Refining a minibinder against the copper chaperone PCu(A)C

The starting design is a 71-residue helical minibinder, and its target is the copper chaperone PCu(A)C from a Rhodocyclaceae bacterium. Every structure and binding outcome here is computed rather than measured.

Target sequence: MYRYANAVMIGLVLSCTARAEVTVSDAWVRASLPQQRATGAFMKIHSDGERLRLVGASTAVAGVSEIHEMRIENDIARMGPVDGVEIAPGATVELRPGGYHVMLMDLHRALDVGTEVSLELVFEGADGELRRVPVTAAVKPLNMRVGGHRQ

Starting binder sequence: DEDFVKDLIDIMEQMVKEGKFDEEKVLDIMKKRYGIGDEQSRRDQFLLFMIKTIMQLFLEELEEELKQQQQ

Predicted structure:
Amino acid sequence: MYRYANAVMIGLVLSCTARAEVTVSDAWVRASLPQQRATGAFMKIHSDGERLRLVGASTAVAGVSEIHEMRIENDIARMGPVDGVEIAPGATVELRPGGYHVMLMDLHRALDVGTEVSLELVFEGADGELRRVPVTAAVKPLNMRVGGHRQ
Amino acid sequence: DEDFVKDLIDIMEQMVKEGKFDEEKVLDIMKKRYGIGDEQSRRDQFLLFMIKTIMQLFLEELEEELKQQQQ
Repeated sequence: MYRYANAVMIGLVLSCTARAEVTVSDAWVRASLPQQRATGAFMKIHSDGERLRLVGASTAVAGVSEIHEMRIENDIARMGPVDGVEIAPGATVELRPGGYHVMLMDLHRALDVGTEVSLELVFEGADGELRRVPVTAAVKPLNMRVGGHRQ
Repeated sequence: DEDFVKDLIDIMEQMVKEGKFDEEKVLDIMKKRYGIGDEQSRRDQFLLFMIKTIMQLFLEELEEELKQQQQ
């Protein structure tokens, strides 16, 4: 009396792999001369499947950290704070010299090439919840190319 | 402020022509020309940040041009 072949009936659930993740890569901070009190942090931010908004940053090396945008148009340079930087689902946004960046102000010390800076980024998810993401950024000289990982 | 970018580019191009590019000297010239002080104010911090950014973009473009000339 055999009623059933082994129905290998496994409810295969792959939903865990669909969870959106935030990836920060190629993070660096522009080195500062001893008398300078401001610099910037630059990076690439990727969101797998969720709309995110970069809304803040902090670091122990600066008294003030803000998200800024710089524009150079018609021989005029402008810069100022922004409310946030949108990262569409599946998109990568680059914070770069002459664009969006983390502005570091009231630096407590000079930032030397070959050292690292610890940052904490604050993202707002689509549900309005905040996420804090630790980032380690290499301090690089003025003439380092942003995004120099192209092959 | 309308000539800021042009002034900075002109200074850097002249230094490159003379083979004497010096980041600190560019900063000193621009600080004098635009009345930039000791970076205690946000104005000064912003202006110097913008100078460094434009300098970085200029140097990146220059390096690309030099590589093409060596072909």

The binder lays its third helix across the target's strands. Its Phe46, Phe49 and Met50 cover a patch rich in methionine and histidine, while its Thr53 and Gln56 hydrogen-bond to target Arg30. At the start of that helix, binder Arg42 forms a salt bridge with target Asp106, and the preceding loop meets target Gln36 and Arg37. The first two helices touch the edges of the site. Each candidate is built on the current lead, initially this design, and compared with it.

Candidate 1. R42A+F49Y changes binder Arg42, which pairs with target Asp106 and rests on Met105, and binder Phe49, which sits against target Thr39, Gly40, Met79, His101 and Met103. The variant is one to drop, with far worse predicted binding. Ala42 has no lasting contact. Tyr49 keeps those neighbors and hydrogen-bonds to target His101, but loses the backbone hydrogen bond to target Arg30. The missing salt bridge and a hydroxyl in a snug pocket could both be costly.

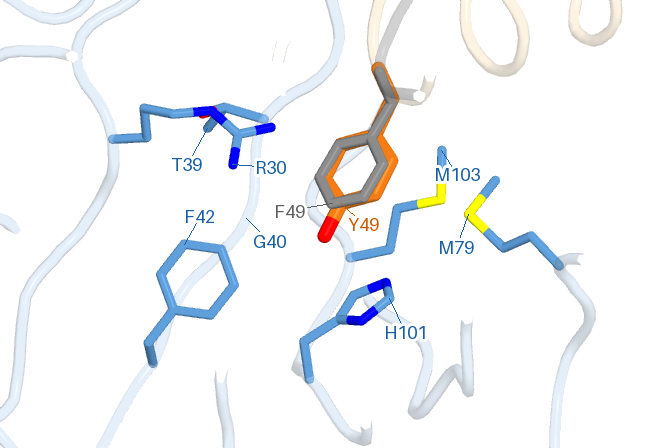
F49Y beside target Arg30, Met79, His101 and Met103, with the old side chain gray, the new one orange and target residues blue. Here and below, any dashes link polar atoms that lie close in one sampled model; a bond that most other predictions lack is treated as absent in the text.

Candidate 2. Q56F+L59T replaces binder Gln56, which hydrogen-bonds to target Arg30 and touches Pro97 and Leu142, and binder Leu59, which lies on target Leu142 and Asn143. Compared with the current lead, the pair produces looser predicted binding. Phe56 retains only target Pro97, Thr59 loses hold, and the binder shifts position. A phenyl ring cannot supply the amide's hydrogen bond, and threonine is probably too short to replace leucine.

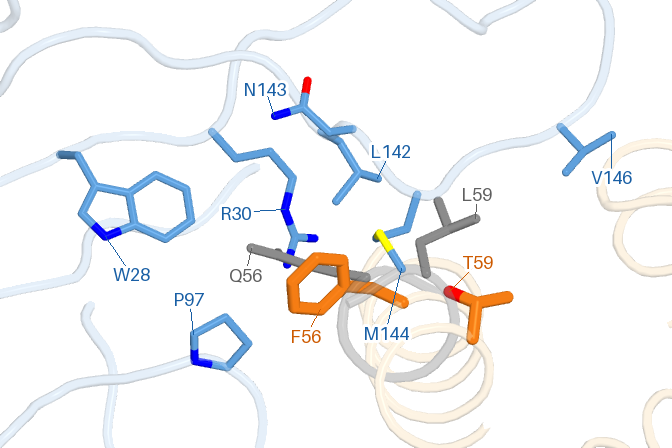
Q56F and L59T near target Arg30, Pro97, Leu142 and Asn143.

Candidate 3. V5L+D38W alters binder Val5, which rests on target Asp75 and Ile76, and binder Asp38, which grazes target Arg37. In effect, this leaves predicted binding about where it was, and the lead stands. Leu5 touches only target Asp75, and Trp38 finds no stable partner. Extra bulk seems to buy little at these peripheral positions.

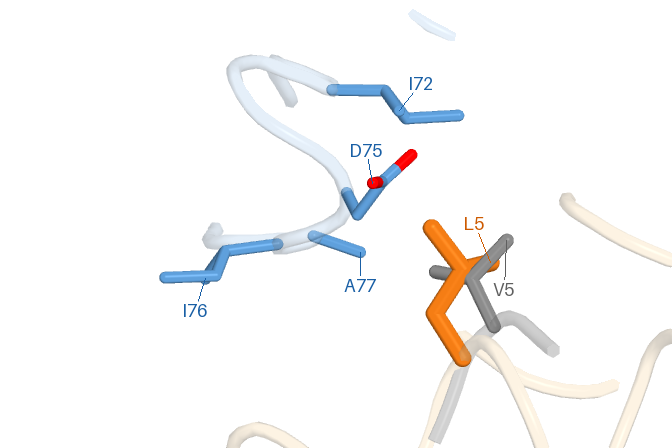
V5L next to target Ile72, Asp75, Ile76 and Ala77.

Candidate 4. Q40E+F49L changes binder Gln40, which leans on target Arg37, and Phe49 in its pocket. The modelled association is strongly disfavored relative to the current lead. Glu40 gains a salt bridge with target Arg37, but Leu49 loses target Gly40, His101 and the backbone bond to Arg30. Leucine probably underfills the space, and an exposed charge pair may offer little compensation.

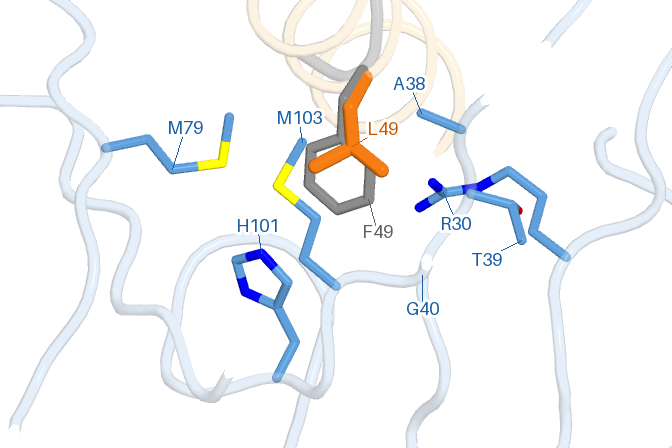
F49L among target Arg30, Thr39, Gly40, Met79, His101 and Met103.

Candidate 5. K6H+R42H replaces binder Lys6, which touches target Asp75, and Arg42, the partner of target Asp106. The pair is predicted to reduce affinity. His6 loses contact, while His42 still touches target Met105 and hydrogen-bonds to Asp106, without a salt bridge. Binder Met50 also slips off target Met70 and Ala77. Histidine is mostly neutral, so both changes likely give up attraction to an aspartate.

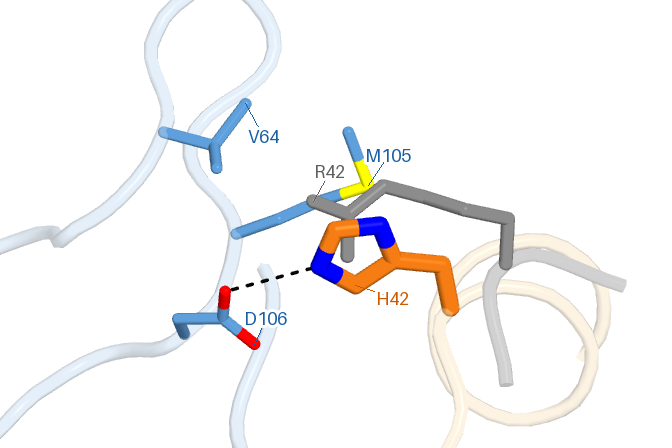
R42H near target Val64, Met105 and Asp106.

Candidate 6. E39P+Q40N alters the binder loop, where Glu39 touches target Gln36 and Arg37 and hydrogen-bonds to the latter's backbone, and Gln40 also rests on Arg37. With these changes, predicted binding strengthens, and this candidate becomes the current lead. Pro39 lies against target Arg37 without the backbone bond, and Asn40 now hydrogen-bonds to that arginine. Proline may stiffen the loop while the shorter amide finds a better angle, though their contributions cannot be separated.

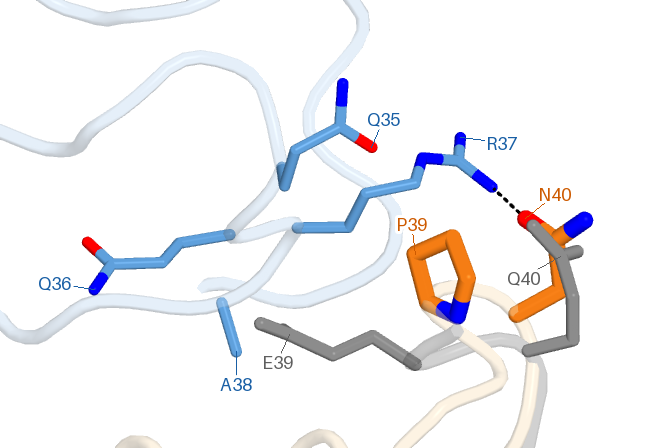
E39P and Q40N alongside target Gln35, Gln36, Arg37 and Ala38.

Candidate 7. Q45F+Q56V replaces binder Gln45, which touches target Arg37 and Ala38 and hydrogen-bonds to Asp106, and binder Gln56, a partner of target Arg30. The variant is predicted to bind far worse and is dropped. Its placement on the target is too uncertain for new contacts to be read. Neither new side chain can make the old hydrogen bonds, which may leave the helix poorly located.

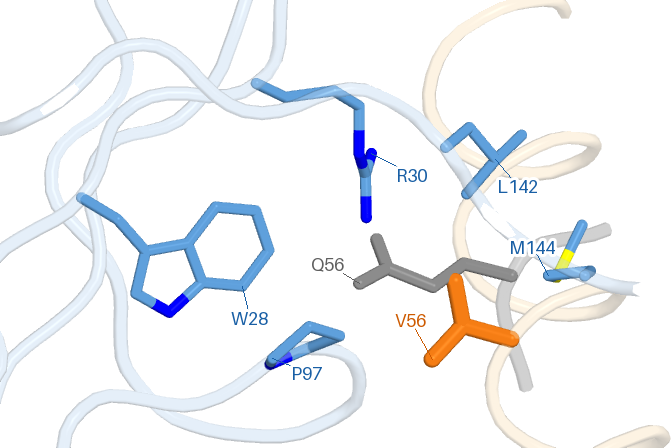
Q56V near target Trp28, Arg30, Pro97 and Leu142.

Candidate 8. R42T+Q45F changes binder Arg42 and Gln45, which both bond to target Asp106. Against the current lead, this produces much looser predicted binding. Neither new residue holds a contact, binder Pro39 and Asn40 release target Arg37, and binder Phe46 leaves target Met105. This end of the helix seems to come loose, perhaps because threonine cannot reach the aspartate and the rigid ring fits poorly.

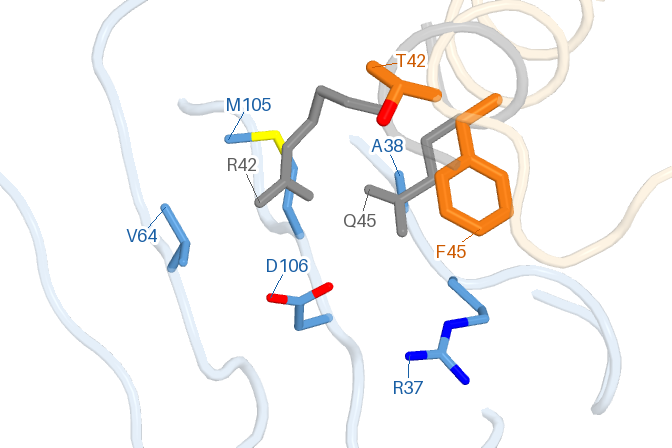
Q45F and R42T near target Arg37, Ala38, Met105 and Asp106.

Candidate 9. E23H+E24H alters the binder's second helix, where Glu23 touches target Leu142 and Glu24 brushes target Leu33. The net effect is to reduce predicted binding. His23 still touches target Leu142, and His24 has no persistent partner. So small a difference in contacts does not explain the result, though lost negative charge near an arginine-rich surface might contribute.

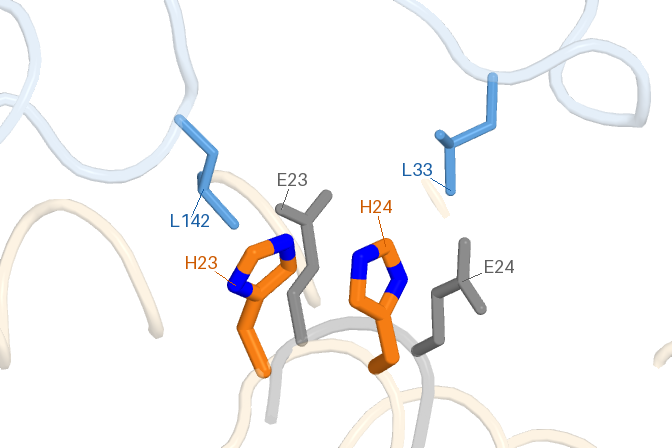
E23H and E24H beside target Leu33 and Leu142.

Candidate 10. L27Q+K67W changes binder Leu27, which just reaches target Leu33 and Gln36, and binder Lys67, which has no regular contact. The modelled association is on par with the current lead, which is kept. Neither new residue engages the target, suggesting that both positions lie outside the working interface.

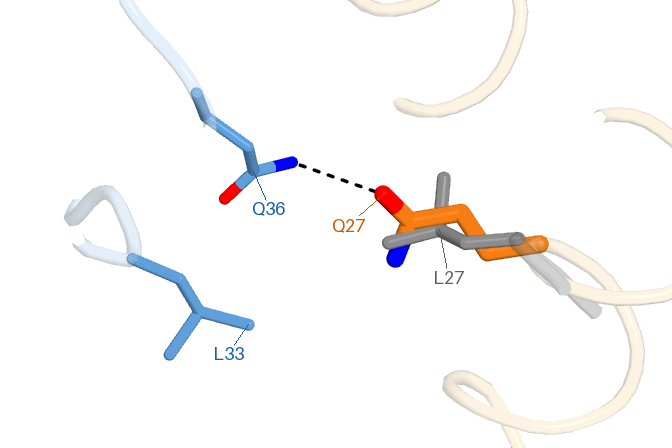
L27Q near target Leu33 and Gln36.

Candidate 11. K52A+I54F replaces binder Lys52, which hydrogen-bonds to target Gln36 and touches Leu142, and binder Ile54, which rests on target Met70. The pair is predicted to lower affinity. Ala52 touches target Arg30 and Leu33 instead, and Phe54 extends its contacts to target Ile72 and Ala77, while binder Val5 loses its hold on that same region. The larger ring may displace the first helix, and alanine cannot maintain the bond to Gln36.

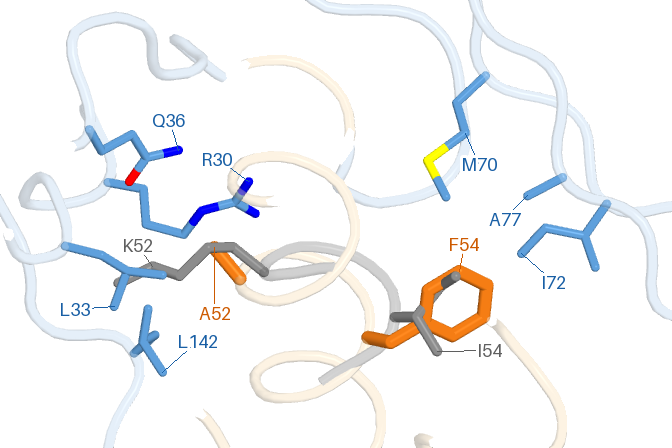
K52A and I54F among target Arg30, Leu33, Gln36, Met70, Ile72 and Ala77.

Candidate 12. E2N+T53N changes binder Glu2, which skims target Asp75 and Ile76, and binder Thr53, which hydrogen-bonds to target Arg30 and nestles against Met70 and Pro97. Once these are applied, predicted binding weakens sharply. Asn2 touches target Ile76, and Asn53 keeps threonine's partners while adding a hydrogen bond to the Pro97 backbone. However, binder Phe49 loses its backbone bond to target Arg30, and binder Phe46 leaves target Met105. A larger, more polar residue at 53 may unsettle its neighbors despite the added bond.

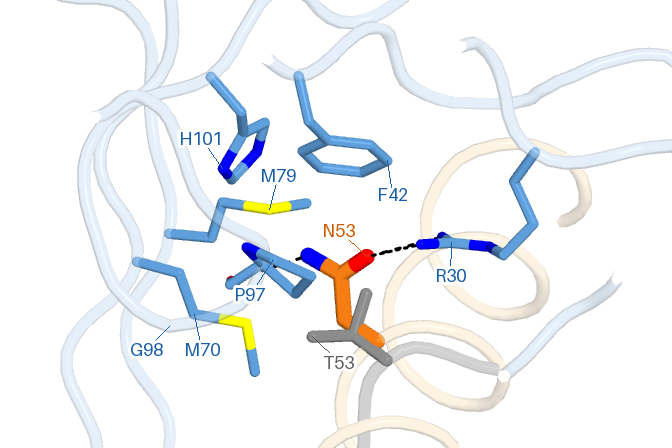
T53N among target Arg30, Met70, Pro97 and Gly98.

Candidate 13. K31I+F49W alters binder Lys31, which hardly reaches target Gln35, and Phe49 in the central pocket. This variant is dropped, as its predicted binding is far worse. Ile31 makes no lasting contact. Trp49 keeps the backbone bond to target Arg30 and reaches Ala38 and Met70, but loses Gly40, while binder Gln45 comes off target Ala38. The indole is probably too large to sit as phenylalanine does.

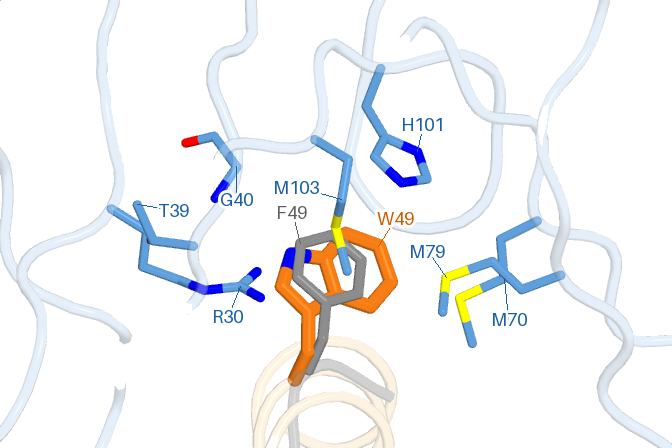
F49W surrounded by target Thr39, Gly40, Met70, Met79, His101 and Met103.

Candidate 14. N40F+R42D replaces binder Asn40, hydrogen-bonded to target Arg37, and binder Arg42, paired with target Asp106. The result is much looser predicted binding than the current lead's, and no reliable binding arrangement emerges. Asp42 would presumably repel the target aspartate, and Phe40 cannot make asparagine's hydrogen bond.

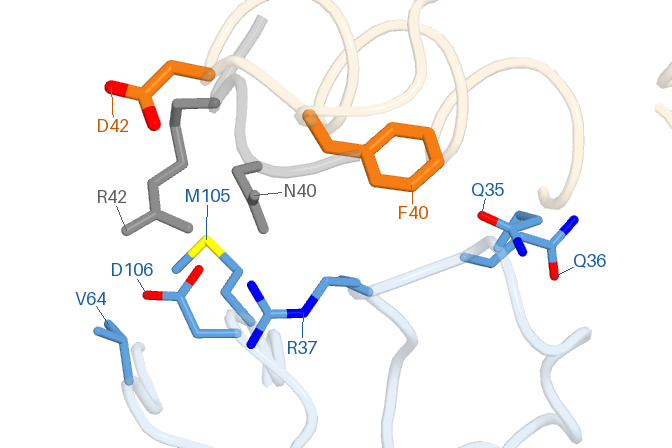
R42D and N40F, with the variant laid onto the earlier design's pose, near target Gln36, Arg37, Met105 and Asp106.

Candidate 15. E23I+E63A changes binder Glu23, beside target Leu142, and binder Glu63, which lies against target Arg145. What this does is cut predicted binding substantially. Ile23 touches target Leu142 and also Asn143, but Ala63 loses contact and binder Phe49 gives up its backbone bond to target Arg30. As in candidate 9, glutamates are removed, so weaker electrostatic attraction is a plausible but unproven cause.

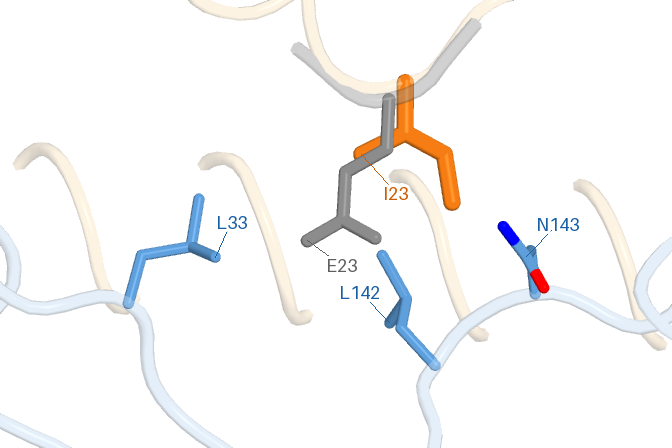
E23I next to target Leu33, Leu142 and Asn143.

Candidate 16. Q45M+K52Q replaces binder Gln45, which touches target Arg37 and Ala38 and bonds to Asp106, and binder Lys52, which meets target Gln36 and Leu142. The modelled association is favored over the current lead, and this candidate takes its place. Met45 gives up the hydrogen bond and lies on target Ala38 and Met105, while Gln52 preserves the Gln36 hydrogen bond and the Leu142 contact. Flexible methionine may extend the hydrophobic patch, and glutamine may help by removing a positive charge near target Arg30. Either or both could account for the gain.

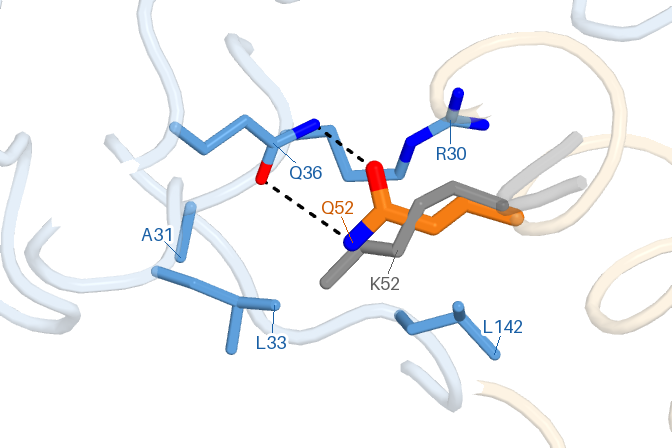
K52Q near target Arg30, Leu33, Gln36 and Leu142.

Candidate 17. M45Y+F46I changes binder Met45, on target Ala38 and Met105, and binder Phe46, which spans target His68, Met79, Met103 and Met105. The pair is predicted to reduce affinity greatly. Tyr45 keeps methionine's partners, but Ile46 reaches only target Met79, and binder Arg42 loses its salt bridge to target Asp106. Isoleucine likely covers too little of the patch, and a ring at 45 may disturb the nearby arginine.

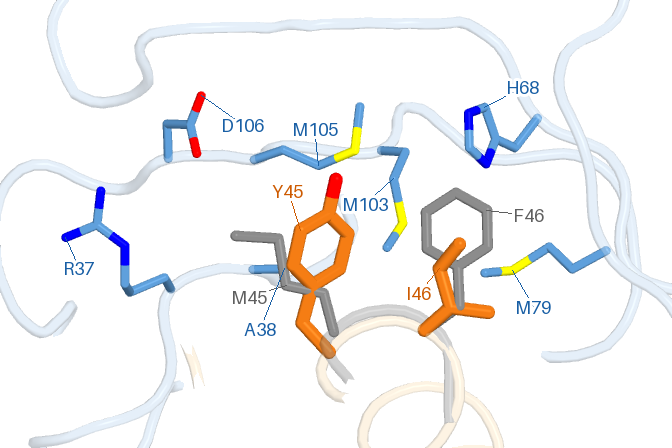
M45Y and F46I near target Ala38, His68, Met79, Met103, Met105 and Asp106.

The best design overall is candidate 16, which carries E39P+Q40N+Q45M+K52Q. It is predicted to bind far better than the starting design, and its interface is modelled with confidence.

Final binder sequence: DEDFVKDLIDIMEQMVKEGKFDEEKVLDIMKKRYGIGDPNSRRDMFLLFMIQTIMQLFLEELEEELKQQQQ

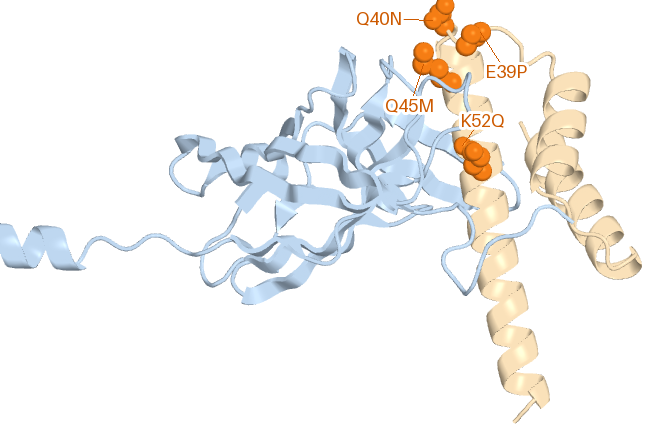
The whole final complex, with the target pale blue, the binder pale orange and the side chains that differ from the start as orange spheres.

Because changes came in pairs, the preferences of single positions remain inferences. The predictions favor a helix that covers the target's methionine-rich strands with binder Phe46 and Phe49, flanked by Met45, Met50 and Ile54. Phenylalanine appears to be the right size at 49, since variants with tyrosine, leucine or tryptophan there all fare far worse.

Around this core, the predictions favor binder Arg42 for target Asp106, compact Thr53 and the amide of Gln56 for target Arg30, and neutral Gln52 for target Gln36. In the loop, they favor Pro39 together with Asn40, which bonds to target Arg37. They argue against removing the positive charge at binder position 42, placing an aromatic ring at 45, shrinking Phe46, or stripping glutamates from the rim around positions 23 and 63. Added bulk at the periphery shows no predicted benefit, and a new hydrogen bond or salt bridge does not appear to pay for a disturbed core.